Client: A tryptophan stands out on a helix at this site of my target, an ABM domain-containing protein from Catenulispora.

The target reads: MSILSHARFTASEGQTESFERIIAELAARAIAEPGTLMYRFFRGTPGTYAVIEQYADAEAAQAHQAANADLLAQIDGCTKEVSITLHGPVGPEIREWAQQAPNVTLFEEPI

My starting nanobody reads: EVQLVESGGGLVQAGGSLRLSCVASGITFSNGFEAWYRQPPGNERDWVATIFYSTLKYADSVKGRFTVSRDNAKNTLYLQMNSLEPEDTATYYCWDHSHRIWGQGTLVTVSS

This is the structural model for those sequences.
């Protein structure tokens, strides 16, 4: 059962070029990952961005994070604000993270 | 309240080693996503190393010289820095991704 993620970012002032360079590399890596079914960035108003992500299951979502931990950390370094909405059966490890993270909203049960 | 406190910085000669520590309170690091950054004088904060569960990632400039690790029993993140170079001079910061918090930093100065 798929995991769906929507993240919204505000890049740090003066760092949009760095942010966009990093997300371009991240998107290129993500589309090559077997368990990553969709990974697409969008630009909003200046300095704002969104990503829509789909993973085959919770294991695939964690594999994406592990494989790209370097780029995800670099994004953290040039991001002022981020909010994340997660959907689907994320499993106990992702659930525990989401419950502790102030910027994450979790919807596990499909209808 | 949640805090990250770095320690272990100082003055060291080129070729030397230091081990930095980051102790967390109010959260647990176990199976978490933590990173080290550094800010050279007059520059922006640069990523150094990341630990995600058992996965380790390093910036190219520190590969083979630096090692990140986590001791869950002590709730402590470490950065072992070997073969230090003057270019490693910076304030080093601990970052916890889950809670999106920084430590206050520890200064490392590498003299030639």
């Amino acid at each position: 059962m798929s995991i769906l993620s929507h993240a919204r970012f505000t890049a740090s002032e003066g760092q949009t070029e760095s942010f966009e360079r990093i997300i371009a590399e991240l998107a290129a890596r993500a589309i090559a990952e077997p368990g990553t079914l969709m990974y697409r960035f969008f630009r909003g108003t200046p300095g704002t961005y969104a990503v829509i992500e789909q993973y085959a299951d919770a294991e695939a979502a964690q594999a994406h994070q592990a494989a790209n931990a370097d780029l995800l950390a670099q994004i953290d370094g040039c991001t002022k604000e981020v909010s994340i909405t997660l959907h689907g059966p994320v499993g106990p490890e992702i659930r525990e993270w989401a419950q502790q993270a102030p910027n994450v909203t979790l919807f596990e049960e499909p209808i | 309240e949640v805090q990250l406190v770095e320690s272990g910085g100082g003055l060291v000669q080129a070729g030397g080693s230091l081990r930095l520590s980051c102790v967390a309170s109010g959260i647990t690091f176990s199976n978490g996503f933590e990173a080290w950054y550094r800010q050279p004088p007059g520059n922006e904060r640069d990523w150094v190393a990341t630990i995600f569960y058992s996965t380790l990632k390093y910036a190219d400039s520190v590969k083979g010289r630096f090692t990140v690790s986590r001791d869950n029993a002590k709730n402590t993140l470490y950065l072992q820095m070997n073969s230090l170079e003057p270019e490693d001079t910076a304030t080093y910061y601990c970052w916890d991704h889950s809670h999106r918090i920084w430590g206050q930093g520890t200064l490392v100065t590498v003299s030639s």

Consultant: That is the target's W97, numbering each chain sequentially, with no antibody scheme. The nanobody meets it and the helical stretch from Q65 to G77, where the target's D76 engages binder W95, H97 and R100. Every structure and binding effect here is a computed prediction, not a measurement.

Client: What about the binder replacement K57Y in CDR2? The lysine hydrogen-bonds to the target's A67 backbone, rests on D70 and lies near the like-charged R29.

Consultant: It is far inferior by the score. Tyrosine bonds to the target's A66 backbone instead and rests on A69 and D70, while binder T50 and H99 lose contacts. Lysine's reach and charge may suit this acidic spot despite R29.

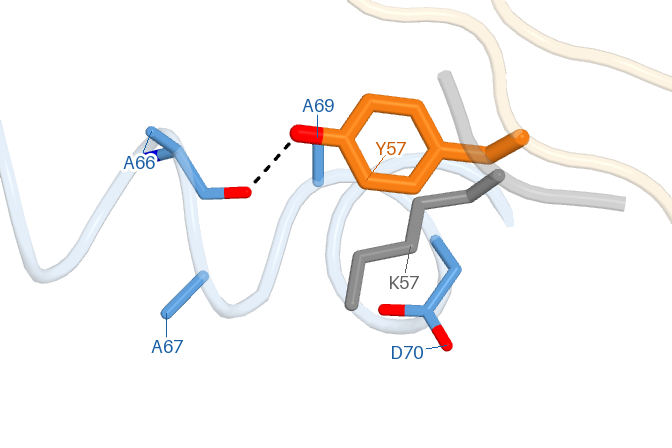
K57Y beside target A66, A67, A69 and D70, with the old side chain gray, the new orange and target residues blue. The close-ups each come from a single predicted structure, whose polar contacts are dashed; only those that persist from model to model count as bonds in the text.

Client: And F52Y, also in CDR2, where phenylalanine lies against the target's Q65 and A66?

Consultant: By the score, far inferior. No reliable pose emerges; perhaps the added hydroxyl finds neither room nor a partner.

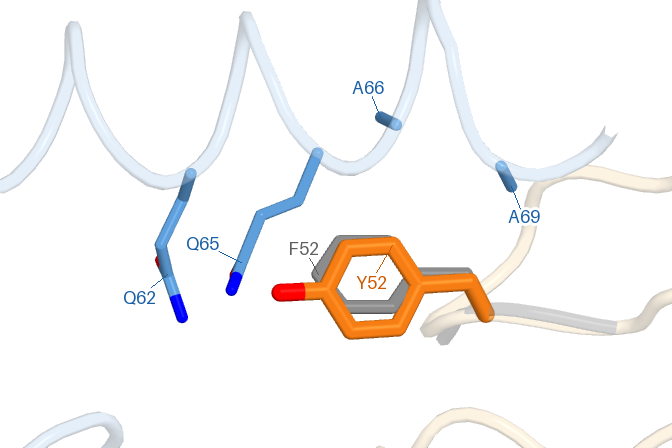
F52Y overlaid on the earlier pose, near target Q62, Q65, A66 and A69.

Client: In CDR3, H99 leans on the target's Q100. How does H99Q fare?

Consultant: The score is about level, so H99 stays. Glutamine hydrogen-bonds to that residue's backbone, while binder R100 loses the target's N103, possibly an even trade.

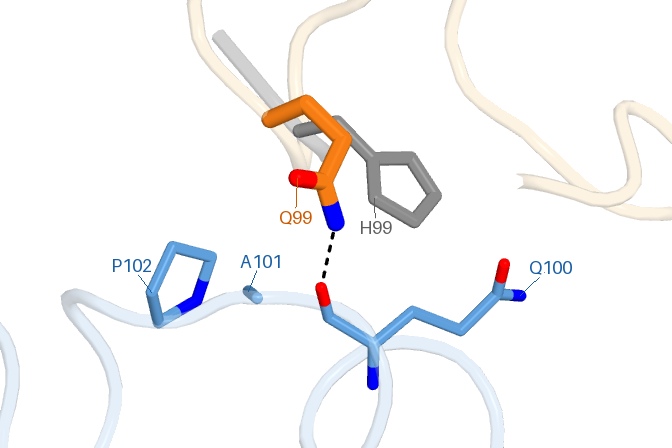
H99Q with target Q100, A101 and P102.

Client: T55 in CDR2 only grazes the target's A66. What does T55I do?

Consultant: That mutant is far inferior by the score, with no dependable placement. So light a contact doesn't explain it, though the loop may need a small polar residue.

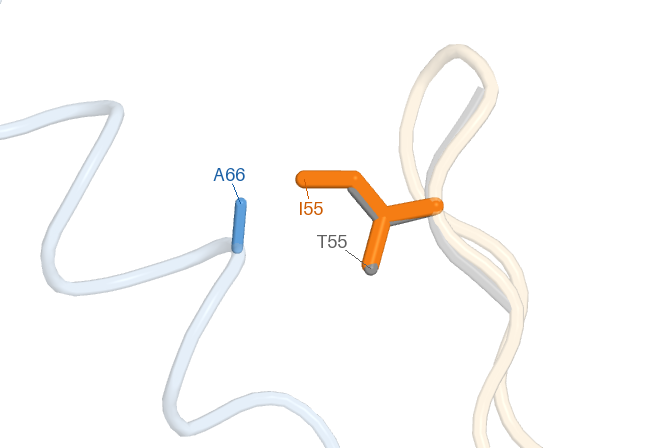
T55I overlaid on the earlier pose, near target A66.

Client: Suppose F52, on the target's Q65 and A66, becomes glutamine, F52Q?

Consultant: It comes out far inferior by the score, and its pose is uncertain. Taken with tyrosine, this suggests the helix favors a wholly nonpolar ring here.

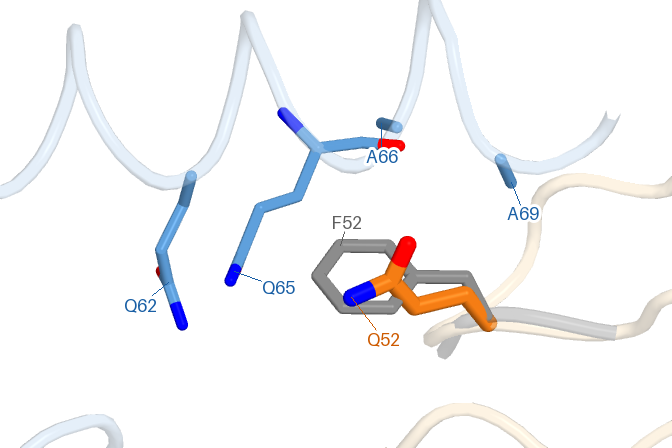
F52Q overlaid on the earlier pose, near target Q62, Q65, A66 and A69.

Client: S98 in CDR3 hydrogen-bonds to the target's W97. What about S98T?

Consultant: Superior by the score, it becomes the running best. Threonine trades that bond for packing against the target's W97, Q100 and A101, while binder H99 slips off Q100. The extra methyl probably fills space beside the tryptophan.

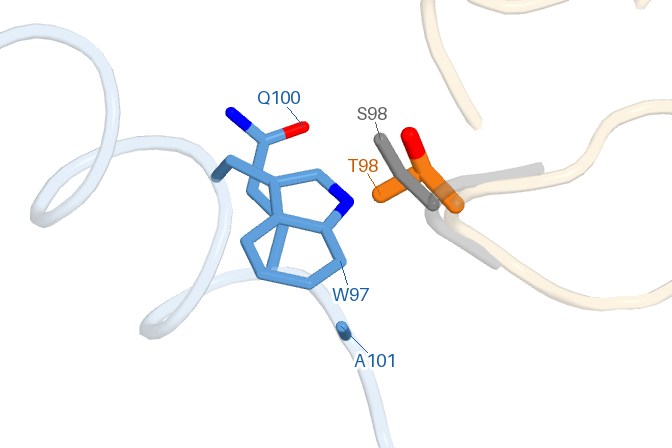
S98T with target W97, Q100 and A101.

Client: H99 now just brushes the target's Q100 and P102. And H99I?

Consultant: It scores about the same and isn't kept. Isoleucine brushes the same pair, and binder R100 loses the target's N103. Position 99 seems peripheral enough to accept either chemistry.

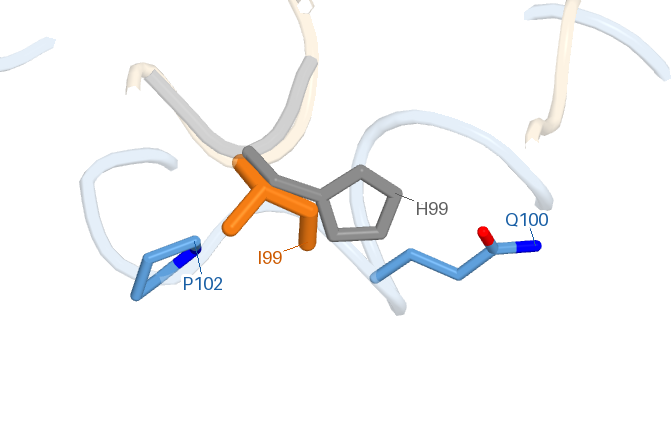
H99I with target Q100 and P102.

Client: In CDR1, F33 sits on the target's A69 and L72. How about F33V?

Consultant: The score rates it far inferior. The complex has no trustworthy pose, and valine is probably too short to cover that hydrophobic patch.

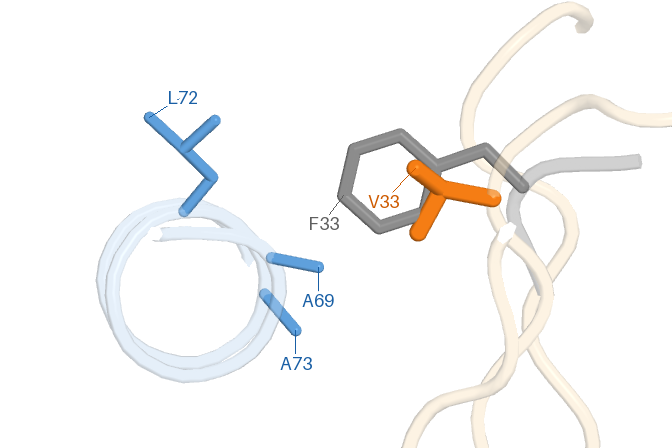
F33V overlaid on the earlier pose, near target A69, L72 and A73.

Client: N31, in the same loop, hardly reaches the target's E96. What comes of N31S?

Consultant: The score barely moves, so N31 remains. Serine skims the target's Q100 instead; neither side chain appears to contribute much.

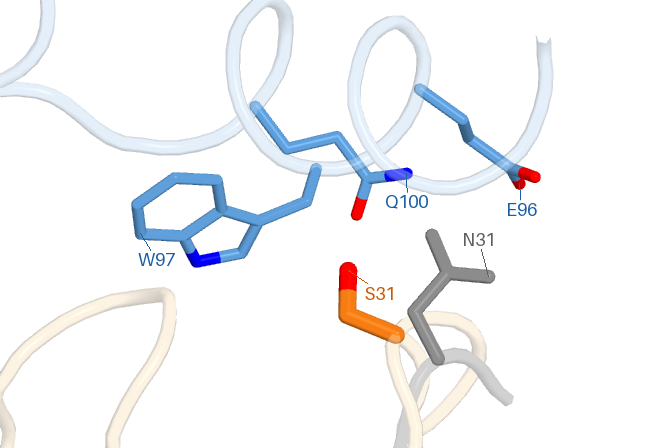
N31S with target E96, W97 and Q100.

Client: What about T55Y, replacing the threonine that grazes the target's A66?

Consultant: Far inferior by the score. The nanobody shifts and tyrosine lands on the target's P102 and N103, while binder F33, Y37 and F52 lose A69, G77 and A66 respectively. As with isoleucine, a larger residue may not fit the original arrangement.

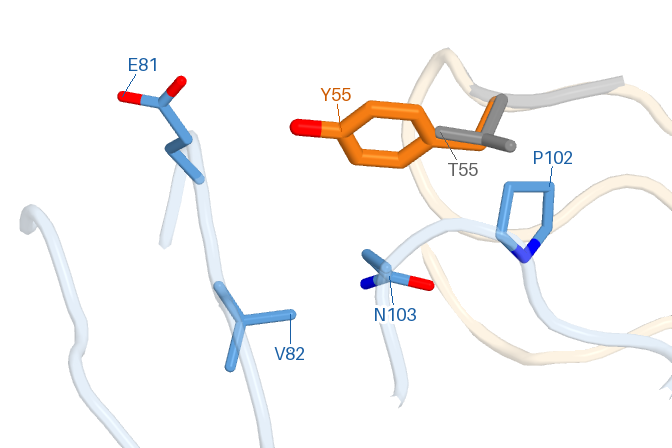
T55Y with the old binder overlaid on the new pose, near target E81, V82, P102 and N103.

Client: And N31P, given asparagine's faint contact with the target's E96?

Consultant: This mutant is far inferior by the score and cannot be placed with confidence. Since serine is tolerated, proline's rigid backbone, which lacks an amide hydrogen, may distort CDR1.

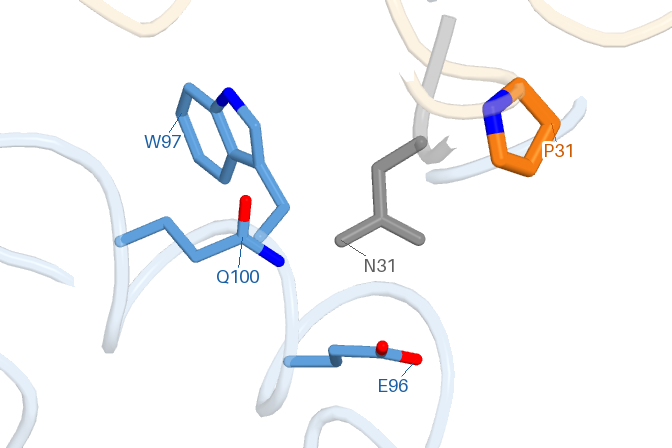
N31P overlaid on the earlier pose, near target E96, W97 and Q100.

Client: What if F33, on the target's A69 and L72, becomes tryptophan, F33W?

Consultant: By the score it is far inferior, again without a credible pose. With valine apparently too small and tryptophan too bulky, the space looks sized for phenylalanine.

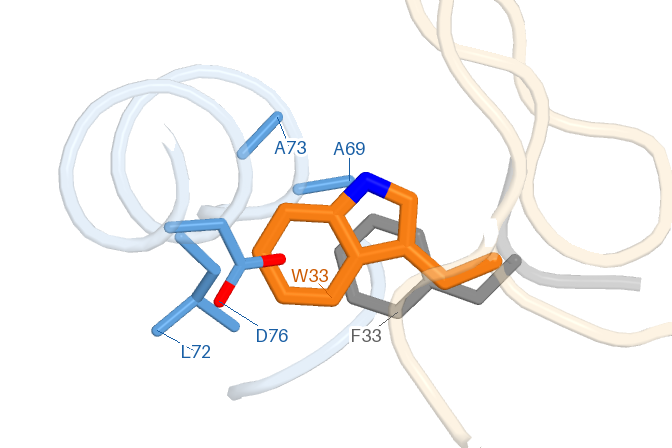
F33W overlaid on the earlier pose, near target A69, L72, A73 and D76.

Client: Y53 in CDR2 lightly touches the target's Q62 and E93 in the running best. How does Y53H compare?

Consultant: It is inferior by the score. The nanobody docks differently, with histidine hydrogen-bonding to the target's D76 and T79 backbone and packing on both, plus K80 and V82. Those contacts belong to another pose and apparently don't make up for leaving the original.

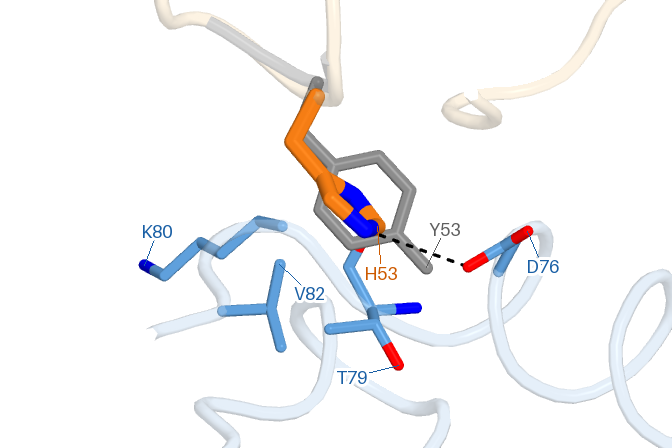
Y53H with the old binder overlaid on the new pose, near target D76, T79, K80 and V82.

Client: G32 in CDR1 has no consistent contact with the target. What does G32F do?

Consultant: The score finds it superior, making it the running best, with T98 retained. The ring packs on the target's W97, and that aromatic pairing is the likely gain. Binder F33 exchanges the target's L72 for Q65, while K57 picks up A69 as T50 loses it.

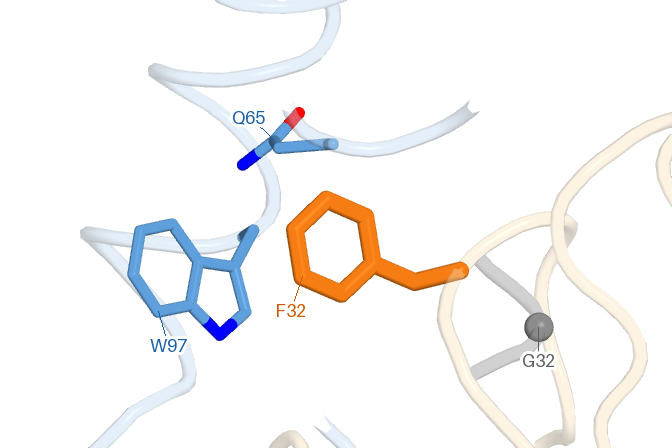
G32F with target Q65 and W97.

Client: And F32L, replacing that ring on the target's W97?

Consultant: Leucine is inferior by the score, so F32 stays. It holds no lasting target contact, and the neighboring changes reverse. Hydrophobicity alone seems insufficient; reaching the tryptophan may take a long, flat side chain.

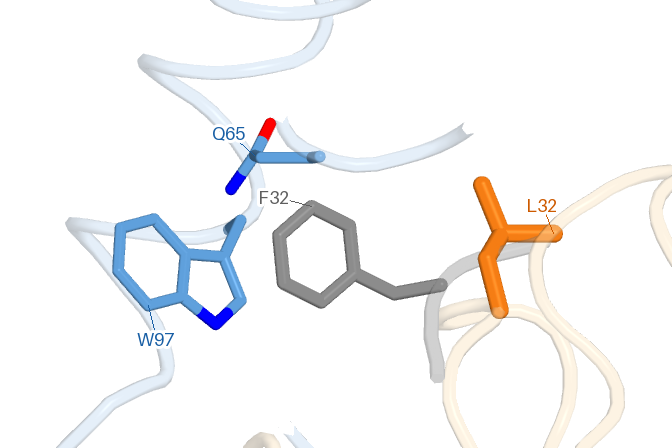
F32L with target Q65 and W97.

Client: K57 now bonds to the target's A67 backbone and rests on A69 and D70. What about K57T?

Consultant: The mutant is inferior by the score. Threonine keeps the packing but lacks the hydrogen bond. Both replacements here give up that bond and the positive charge, so either loss could matter.

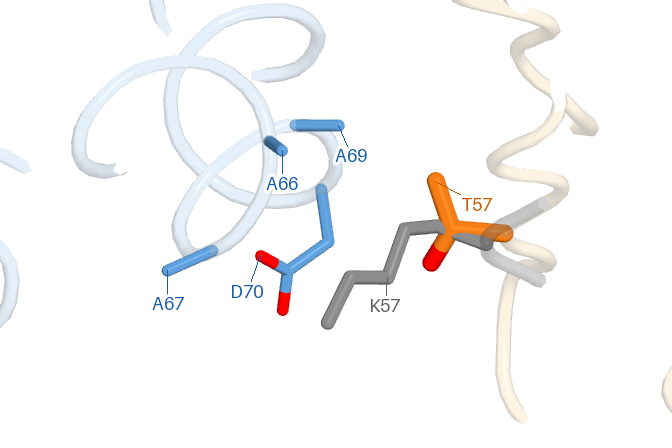
K57T with target A66, A67, A69 and D70.

Client: Which design is best overall?

Consultant: The one carrying S98T and G32F. It is far superior to the start by the score, and its interface is predicted with confidence.

Its sequence is: EVQLVESGGGLVQAGGSLRLSCVASGITFSNFFEAWYRQPPGNERDWVATIFYSTLKYADSVKGRFTVSRDNAKNTLYLQMNSLEPEDTATYYCWDHTHRIWGQGTLVTVSS

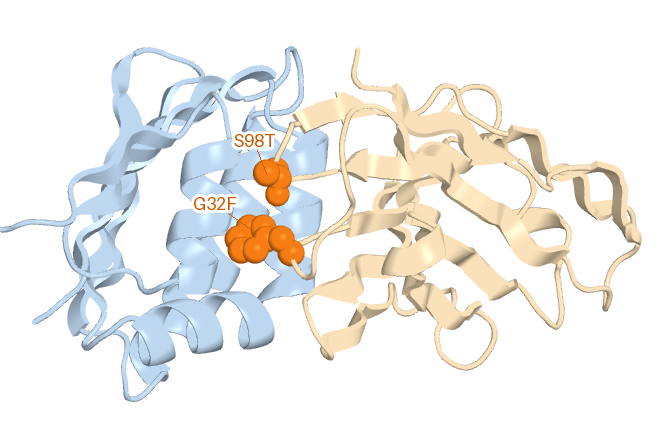
The final complex, with the target pale blue, the binder pale orange and side chains that differ from the start as orange spheres.

Client: So what does this target want from a binder?

Consultant: The predictions favor packing around the target's W97, with an aromatic ring at binder position 32 and threonine at 98. Along the target's Q65 to D70, they favor phenylalanine at binder positions 33 and 52, a small threonine at 55 and lysine at 57 reaching the A67 backbone. Binder Y53 is best kept, against the target's E93.

In the model, binder W95 and H97 hydrogen-bond to the target's D76 and binder R100 forms a salt bridge with it, while framework Y37 and W47 cover the helix around the target's A73. No mutant tests those five, so their importance is inferred from contacts alone.

Binder position 99 tolerates glutamine or isoleucine, and 31 tolerates serine. The predictions argue against proline at 31, resizing the ring at 33, polar groups at 52, bulk at 55 and giving up the lysine at 57.